# Redesigning a nanobody against a MerR regulator

The target is a DNA-binding transcriptional MerR regulator from Gemmatimonadota: MKRPQREFYSIGEVCELFDVKPHVLRYWETQFPALSPPKNRSGNRVYRARDLELIALIRHLVHDERYTLEGARKRIDELRQEGAASQEAARALERSFVRSLRAELEEILTLLE

The starting nanobody, numbered sequentially rather than by an antibody scheme: EVQLVESGGGVVQPGGSLRLSCAASGFTISGSSLYWYRQAAGIERELIASILDDGFTVYVDSVKGRFTISRDNSENTMYLQMNSLRAEDTGLYYCASYEDVGGSAFDYKEYWGQGTLVTVSS

Backbone model:
Amino acid sequence: MKRPQREFYSIGEVCELFDVKPHVLRYWETQFPALSPPKNRSGNRVYRARDLELIALIRHLVHDERYTLEGARKRIDELRQEGAASQEAARALERSFVRSLRAELEEILTLLE
Amino acid sequence: EVQLVESGGGVVQPGGSLRLSCAASGFTISGSSLYWYRQAAGIERELIASILDDGFTVYVDSVKGRFTISRDNSENTMYLQMNSLRAEDTGLYYCASYEDVGGSAFDYKEYWGQGTLVTVSS
């Protein structure tokens, strides 16, 4: 429903939101230079809201529109040149939140039985 | 102020080896991910190897097993060891780094070296 309200998210929270495995996010860091999450004092990756927007856009291009990772990189570069990347990423993130919320509600309904 | 300078390119026979260097100034590479790209004539620049700040590396299939990316944080330099070179490896090789300048994830700066030419004569 809403964009994330927190400053930082753990890898586990991000994986749950996007239904992706940790090794996929790690691989995306090597393929998308803009995906460069900072590390906390313990050396663990933490994801900012802006990182979630980029992850959401990558997931949308790869999963929903069936791009290869190389194709997604190229498409993101095109969106940047058009000035549309932030808008598309925000829409993709909003879609991911709705998807995640729906899954949580379905799980709760199952438990009530 | 941020500067990347590639060196080590040259002419080599198929099967030969070259070691490229990317010397960085204006920032310390220890906290950065670094990238090698190559561009053959008439082709778009392609990402061929990546090394993250913690040393994790990934290669495209066409160079995997032949090329090794590495970093020396004490010398502020990244390297690309290229072995078993082929004619299709001919091209201009660039190192790159990216700086988060705030705002959205799409407001980053790209830093590129000038490129170093590798020619593999057939």

Every structure and binding outcome here is a prediction drawn from a modeled interface, not a measurement.

Design 1. Does phenylalanine in place of the binder's Tyr59 strengthen or weaken the modeled complex? Result: It does neither. This CDR2 side chain has no lasting contact with the target, with or without its hydroxyl, which probably explains the indifference. The starting nanobody remains the working design.

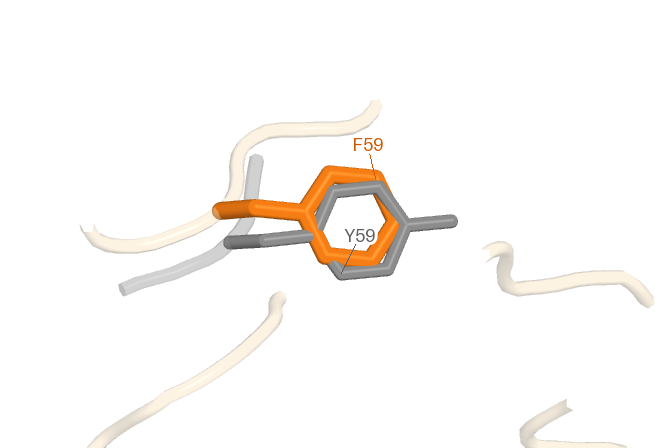
Phenylalanine (orange) in place of Tyr59 (gray), with no target residue (blue in close-ups) near enough to draw. In every panel, a dashed line is a polar contact in that particular model; some don't hold up in repeat predictions, and the text doesn't count them.

Design 2. Do tryptophan in place of Asp100 and glutamine in place of Gly103 improve predicted affinity? Result: No, it drops sharply. In the working design's CDR3, Asp100 forms salt bridges with target Arg48 and Arg50, and the Gly103 backbone hydrogen-bonds to Arg50. The variant cannot be placed reliably on the target. Losing a negative charge beside two arginines is a plausible cause, though either swap could be responsible.

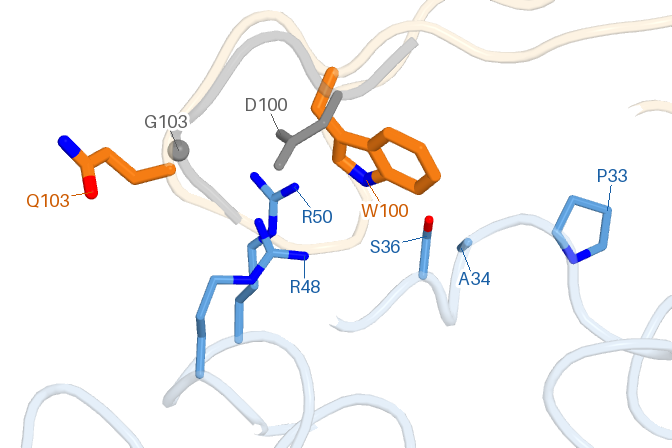
Tryptophan for Asp100 and glutamine for Gly103, near target Pro33, Arg48 and Arg50.

Design 3. Good or bad for predicted binding: isoleucine in place of Tyr35, leucine in place of Ala105 and tryptophan in place of Glu110? Result: Very bad. Beforehand, Tyr35 in CDR1 rests on target Pro33, while in CDR3 Ala105 lies against target Arg50 and Leu54, and Glu110 pairs with target Arg80. Afterward there is no dependable model of the complex, so the effects of altered shape and lost charge cannot be separated.

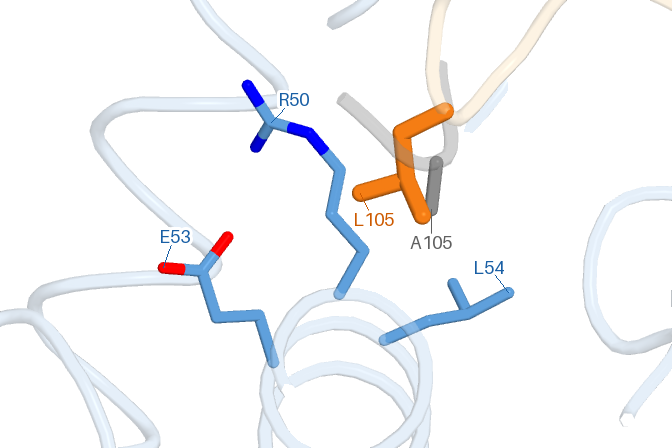
Leucine for Ala105, beside target Arg50, Glu53 and Leu54.

Design 4. Do glycine in place of Ala105 and phenylalanine in place of Tyr108 strengthen or weaken the modeled complex? Result: They weaken it greatly. Tyr108, in CDR3, normally leans on target Ala34 and Arg80 and hydrogen-bonds to that arginine. The swaps remove only its hydroxyl and the Ala105 methyl, yet no clear binding arrangement emerges. A lost hydrogen bond, a floppier loop or both may be at work.

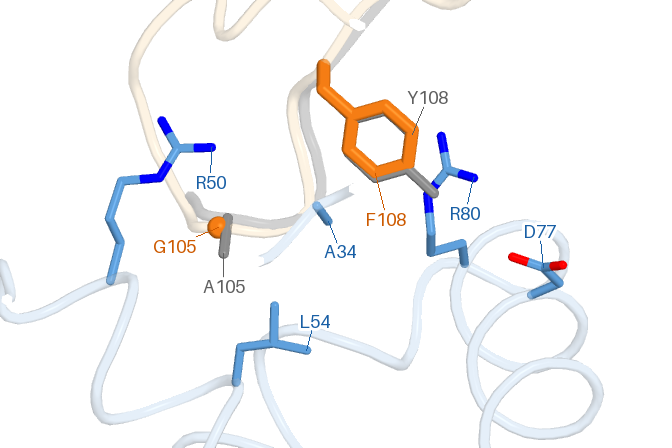
Glycine for Ala105 and phenylalanine for Tyr108, with target Ala34, Arg50, Leu54 and Arg80.

Design 5. Does leucine in place of Phe106 improve predicted affinity? Result: No, it drops. This CDR3 ring nestles among target Leu54, Leu57, Ile76, Arg80, Ala85, Ser86 and Ala89, all in helices. Leucine keeps the backbone hydrogen bond to Arg80 but packs against only Leu54 and Ala85, and a backbone bond to target Arg50 moves from binder Gly103 to Gly102. Leucine is hydrophobic too, but apparently too small for this pocket.

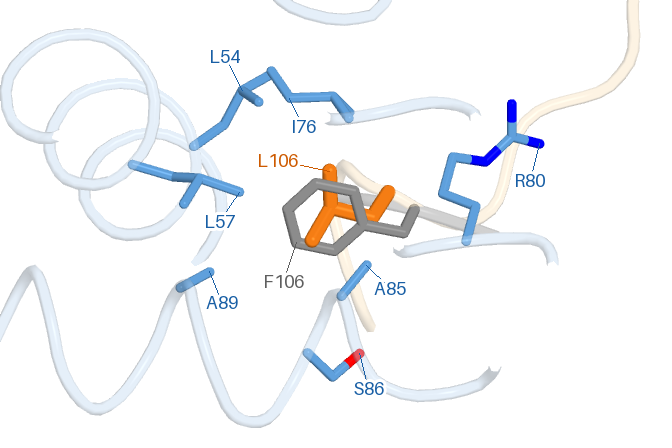
Leucine for Phe106, among target Leu54, Leu57, Ile76, Arg80 and Ala85.

Design 6. Good or bad for predicted binding: proline in place of Gly103? Result: Neither good nor bad. Proline only grazes target Arg50, where glycine makes a backbone hydrogen bond. The binder's Gly102 picks up that bond, which may even things out. The swap is not kept.

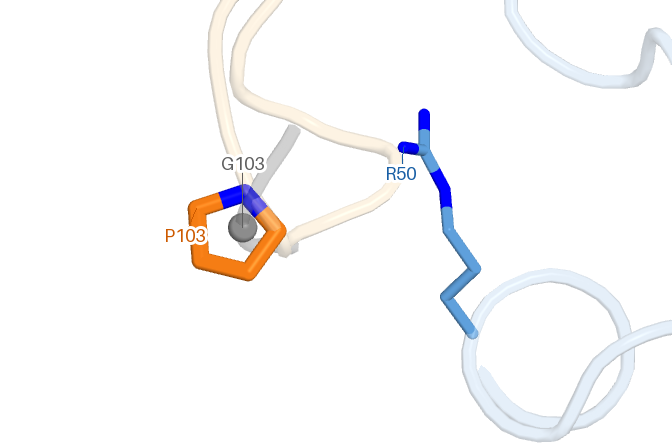
Proline for Gly103, next to target Arg50.

Design 7. Do glutamate in place of Asp54 and tyrosine in place of Phe106 strengthen or weaken the modeled complex? Result: They weaken it severely. The binder's Asp54, in CDR2, ordinarily bridges target Arg26 and Arg45, but this variant's position on the target is uncertain. Both swaps look conservative. Still, a longer acid could misalign the salt bridges, and a hydroxyl could be unwelcome in the largely hydrophobic pocket.

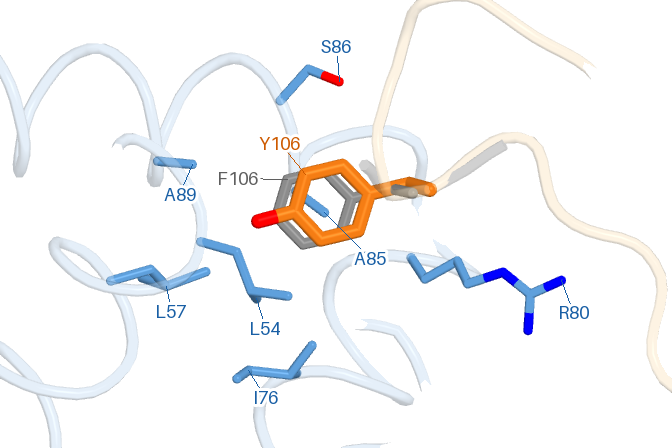
Tyrosine for Phe106, with target Leu54, Leu57, Ile76 and Ala89.

Design 8. Do glycine in place of Leu52 and leucine in place of Phe106 improve predicted affinity? Result: No, it falls steeply. Leu52, in CDR2, sits against target Glu29 and Thr30 in the working design, and the variant yields no trustworthy complex. The loss exceeds that from Leu106 alone in design 5, suggesting that removing the Leu52 side chain adds to the damage.

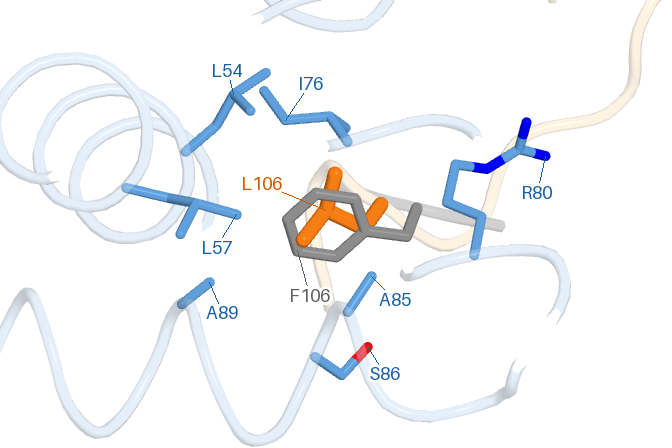
Leucine for Phe106, near target Leu54, Arg80, Ala85 and Ser86.

Design 9. Good or bad for predicted binding: tryptophan in place of Asp54? Result: Very bad. A bulky neutral ring replaces the acid that pairs with target Arg26 and Arg45, and the nanobody no longer settles into a convincing position. As a lone swap, it suggests that this positively charged patch favors a small, negative partner.

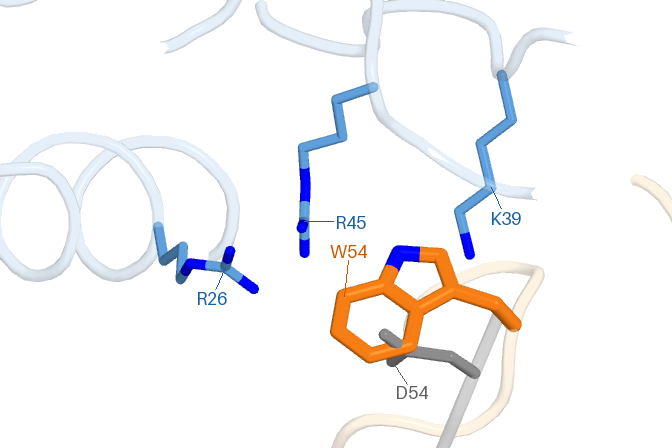
Tryptophan for Asp54, near target Arg26, Lys39 and Arg45.

Design 10. Do asparagine in place of Ser33, phenylalanine in place of Tyr59 and proline in place of Gly103 strengthen or weaken the modeled complex? Result: They strengthen it. Asn33, in CDR1, brushes target Ser36, whereas serine has no stable contact. Phe59 still has no partner, and Pro103 this time retains the backbone bond to target Arg50. The last two swaps are neutral alone, so the gain may come from Asn33 or from the combination; the contacts do little to explain it. All three enter the working design.

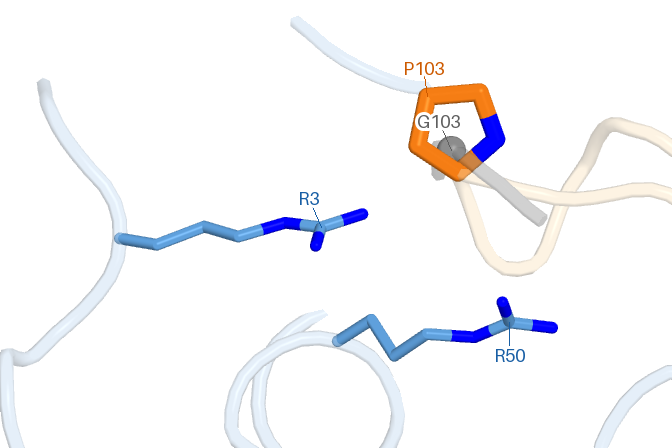
Proline for Gly103, with target Arg3 and Arg50.

Design 11. Does glutamine in place of Phe56 improve predicted affinity? Result: No, it drops. This CDR2 ring lies against target Arg26 and Thr30, while glutamine only skims those residues and Arg45. The binder's Pro103 also loses its bond to target Arg50. A flat ring probably covers this surface better than a flexible polar chain.

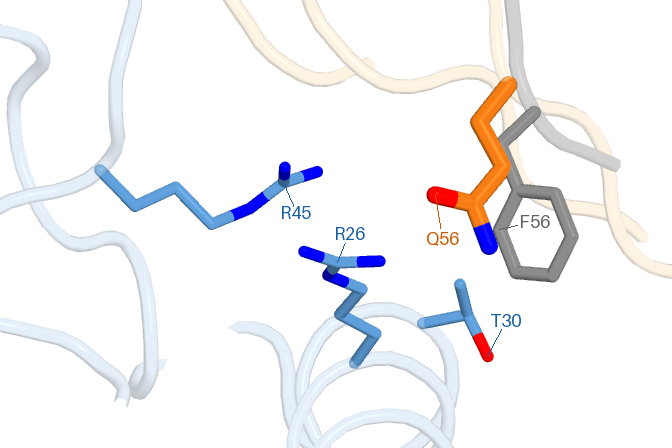
Glutamine for Phe56, beside target Arg26, Thr30 and Arg45.

Design 12. Good or bad for predicted binding: isoleucine in place of Phe106? Result: Very bad. Isoleucine keeps the backbone bond to target Arg80 and packs against Arg80, Ala85 and Ser86, but misses Leu54, Leu57, Ile76 and Ala89. The bond from Pro103 to target Arg50 goes too. Like leucine, this branched chain seems unable to fill the ring's space.

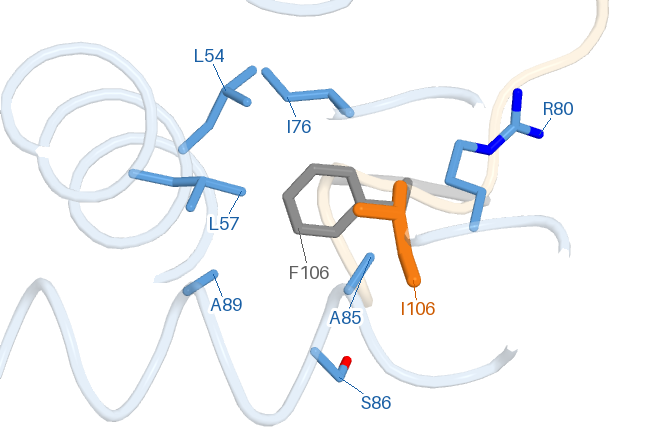
Isoleucine for Phe106, among target Leu57, Ile76, Arg80, Ala85 and Ser86.

Design 13. Does methionine in place of Ala105 strengthen or weaken the modeled complex? Result: It weakens it. Methionine adds target Glu53 and Ala89 to alanine's partners, and binder Tyr35 gains a hydrogen bond to the backbone of target Glu29. But its CDR3 neighbors pay: Pro103 and Ser104 lose hydrogen bonds to target Arg50 and Ser86 respectively, and Phe106 comes off target Leu54. The extra bulk appears to unseat the loop.

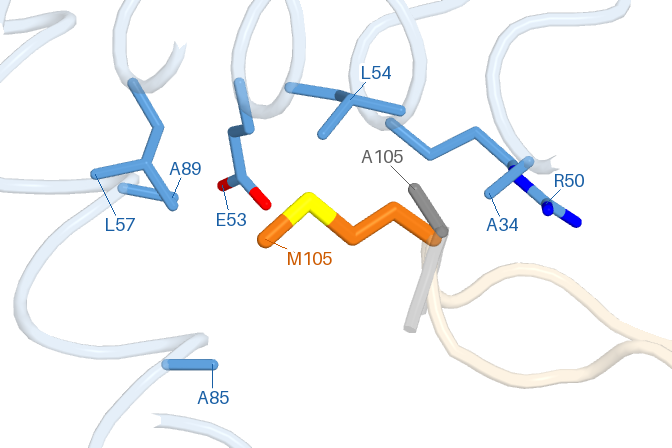
Methionine for Ala105, with target Arg50, Glu53, Leu54 and Ala89.

Design 14. Do threonine in place of Asn33 and threonine in place of Val58 improve predicted affinity? Result: Yes, it improves. Thr58, in CDR2, preserves valine's packing against target Tyr27 and Thr30 and adds hydrogen bonds to Thr30 and Gln31. Thr33 gives up the faint contact with target Ser36. The polar surface near position 58 may suit valine poorly, though neither swap is tested alone. Both join the working design.

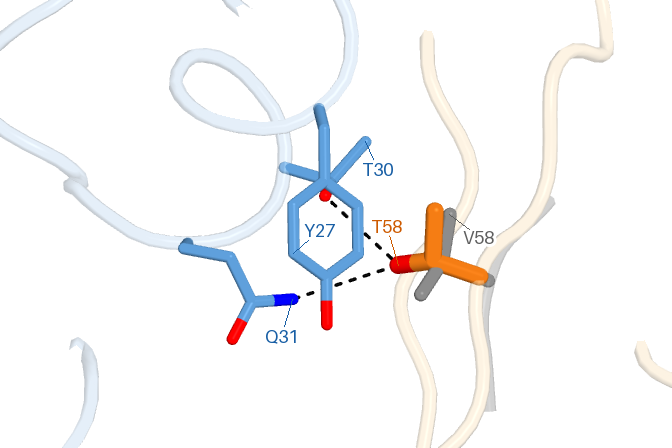
Threonine for Val58, beside target Tyr27, Thr30 and Gln31.

Design 15. Good or bad for predicted binding: tyrosine in place of Asp100, proline in place of Val101 and serine in place of Ala105? Result: Bad. Tyr100 trades the salt bridges with target Arg48 and Arg50 for packing against Pro33 and Ser36 and a hydrogen bond to the Pro33 backbone. Binder Tyr35 loses its own hold on Pro33. Ser105 hydrogen-bonds to target Asp51 where alanine makes only light contacts, and position 101 stays unengaged. The new contacts probably fail to repay the lost charge pairing.

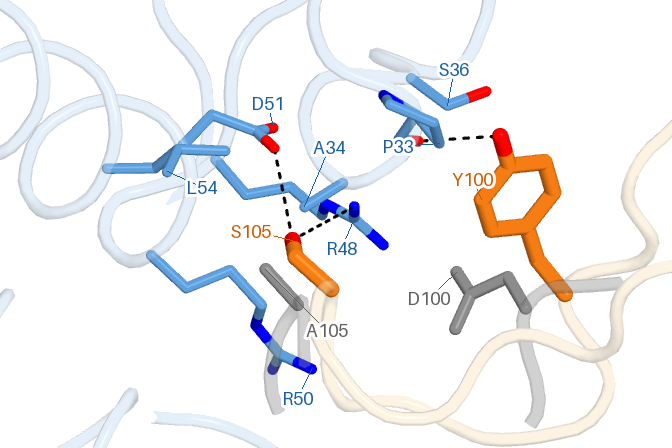
Tyrosine for Asp100 and serine for Ala105, near target Pro33, Arg48, Arg50 and Asp51.

Design 16. Do proline in place of Ser50, glutamate in place of Phe56 and serine in place of Pro103 strengthen or weaken the modeled complex? Result: They weaken it greatly. Pro50, in CDR2, still touches target Thr30 but lacks serine's hydrogen bond to its backbone. Glu56 exchanges ring packing for salt bridges with target Arg26 and Arg45, while binder Asp54 loses Arg26 and binder Leu52 leaves target Glu29. Ser103 hardly reaches target Arg50, which bonds to the backbones of binder Gly102 and Ser104 instead. The new acid may merely compete with Asp54, and proline may distort CDR2.

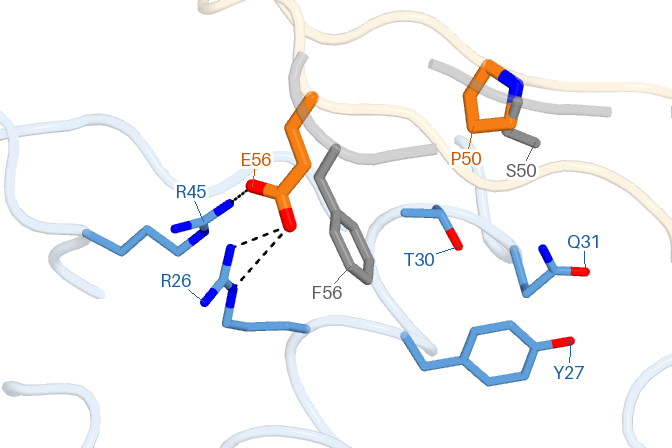
Proline for Ser50 and glutamate for Phe56, with target Arg26, Thr30 and Arg45.

Design 17. Does glutamine in place of Phe56 improve predicted affinity now that the working design carries Thr33 and Thr58? Result: No, it drops again. Glutamine makes a hydrogen bond to target Arg26 this time, but that seems a poor exchange for the ring's packing against Arg26 and Thr30. A new backbone bond from binder Gly102 to target Arg50 does not rescue it.

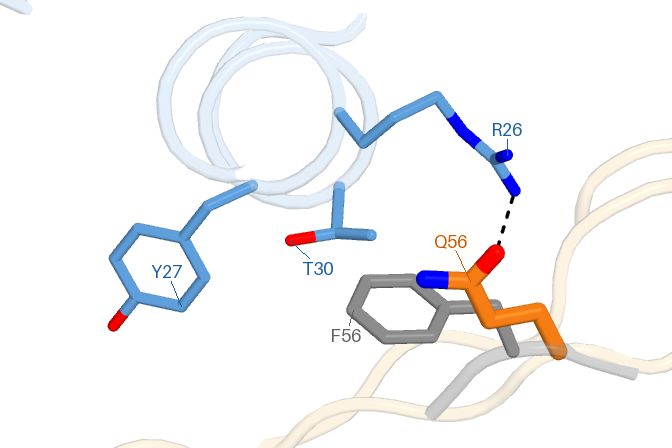
Glutamine for Phe56, near target Arg26, Tyr27 and Thr30.

Design 18. Good or bad for predicted binding: glycine in place of Thr58? Result: Good. Glycine surrenders threonine's packing and hydrogen bonds, only grazing target Tyr27, Thr30 and Gln31. However, the backbone of binder Phe59 now hydrogen-bonds to Tyr27. Removing the side chain may let this stretch move closer, and the gain comes despite framework Glu46 approaching the like-charged target Glu70. Gly58 enters the working design.

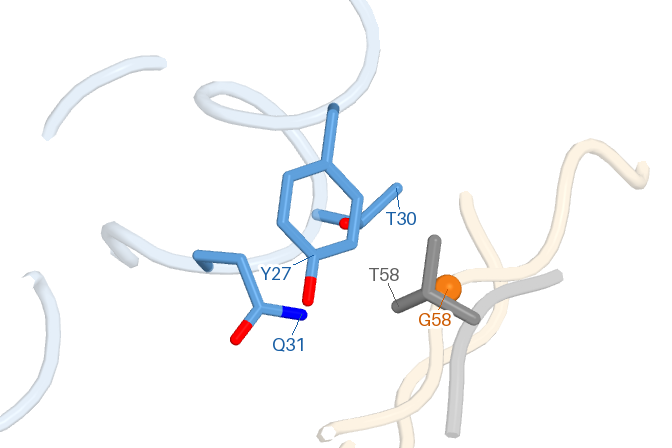
Glycine for Thr58, beside target Tyr27, Thr30 and Gln31.

Design 19. Do serine in place of Phe59, valine in place of Tyr98 and leucine in place of Phe106 strengthen or weaken the modeled complex? Result: They weaken it greatly. Ser59 keeps the backbone bond to target Tyr27, and Val98, in CDR3, still meets target Pro33. Leu106 retains its backbone bond but reaches only Leu54, Arg80 and Ala85 in the target's pocket. Binder Glu110 loses its salt bridge with Arg80, although Gly102 gains a backbone bond to target Arg50. An underfilled pocket probably contributes, as in design 5, but the other swaps may share the blame.

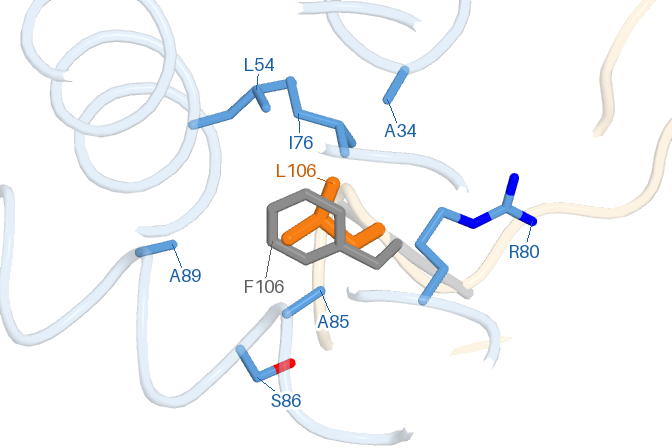
Leucine for Phe106, among target Leu54, Ile76, Arg80 and Ala85.

Design 18 is the best overall, with predicted binding far better than the starting nanobody's. It carries threonine in place of Ser33, glycine in place of Val58, phenylalanine in place of Tyr59 and proline in place of Gly103.

Its sequence: EVQLVESGGGVVQPGGSLRLSCAASGFTISGSTLYWYRQAAGIERELIASILDDGFTGFVDSVKGRFTISRDNSENTMYLQMNSLRAEDTGLYYCASYEDVGPSAFDYKEYWGQGTLVTVSS

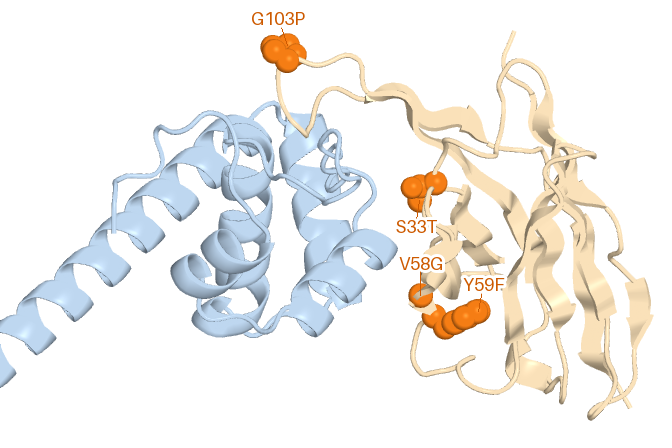
The final complex, with the target pale blue, the binder pale orange and side chains that differ from the start as orange spheres.

So what does this target want? The predictions favor phenylalanine at binder position 106, filling the pocket between helices, and at 56, covering target Arg26 and Thr30. They also favor keeping acids opposite the target's basic residues: Asp53 by Lys39 and Arg45, Asp54 by Arg26 and Arg45, Asp100 by Arg48 and Arg50, and Glu110 by Arg80. Of those acids, only Asp54 is tested alone. The best design also retains the binder's Ser50 and Leu52 against target Thr30, Tyr35 and Tyr98 against target Pro33, Tyr108 against target Arg80, and a compact alanine at 105.

The clearest predicted gain from a single swap is glycine at binder position 58, accompanied by a neighboring backbone bond to target Tyr27. The models disfavor branched aliphatic chains at 106, bulk at 105, tryptophan at 54 and polar replacements at 56. More broadly, they discourage adding a contact when it costs the neighboring residues theirs.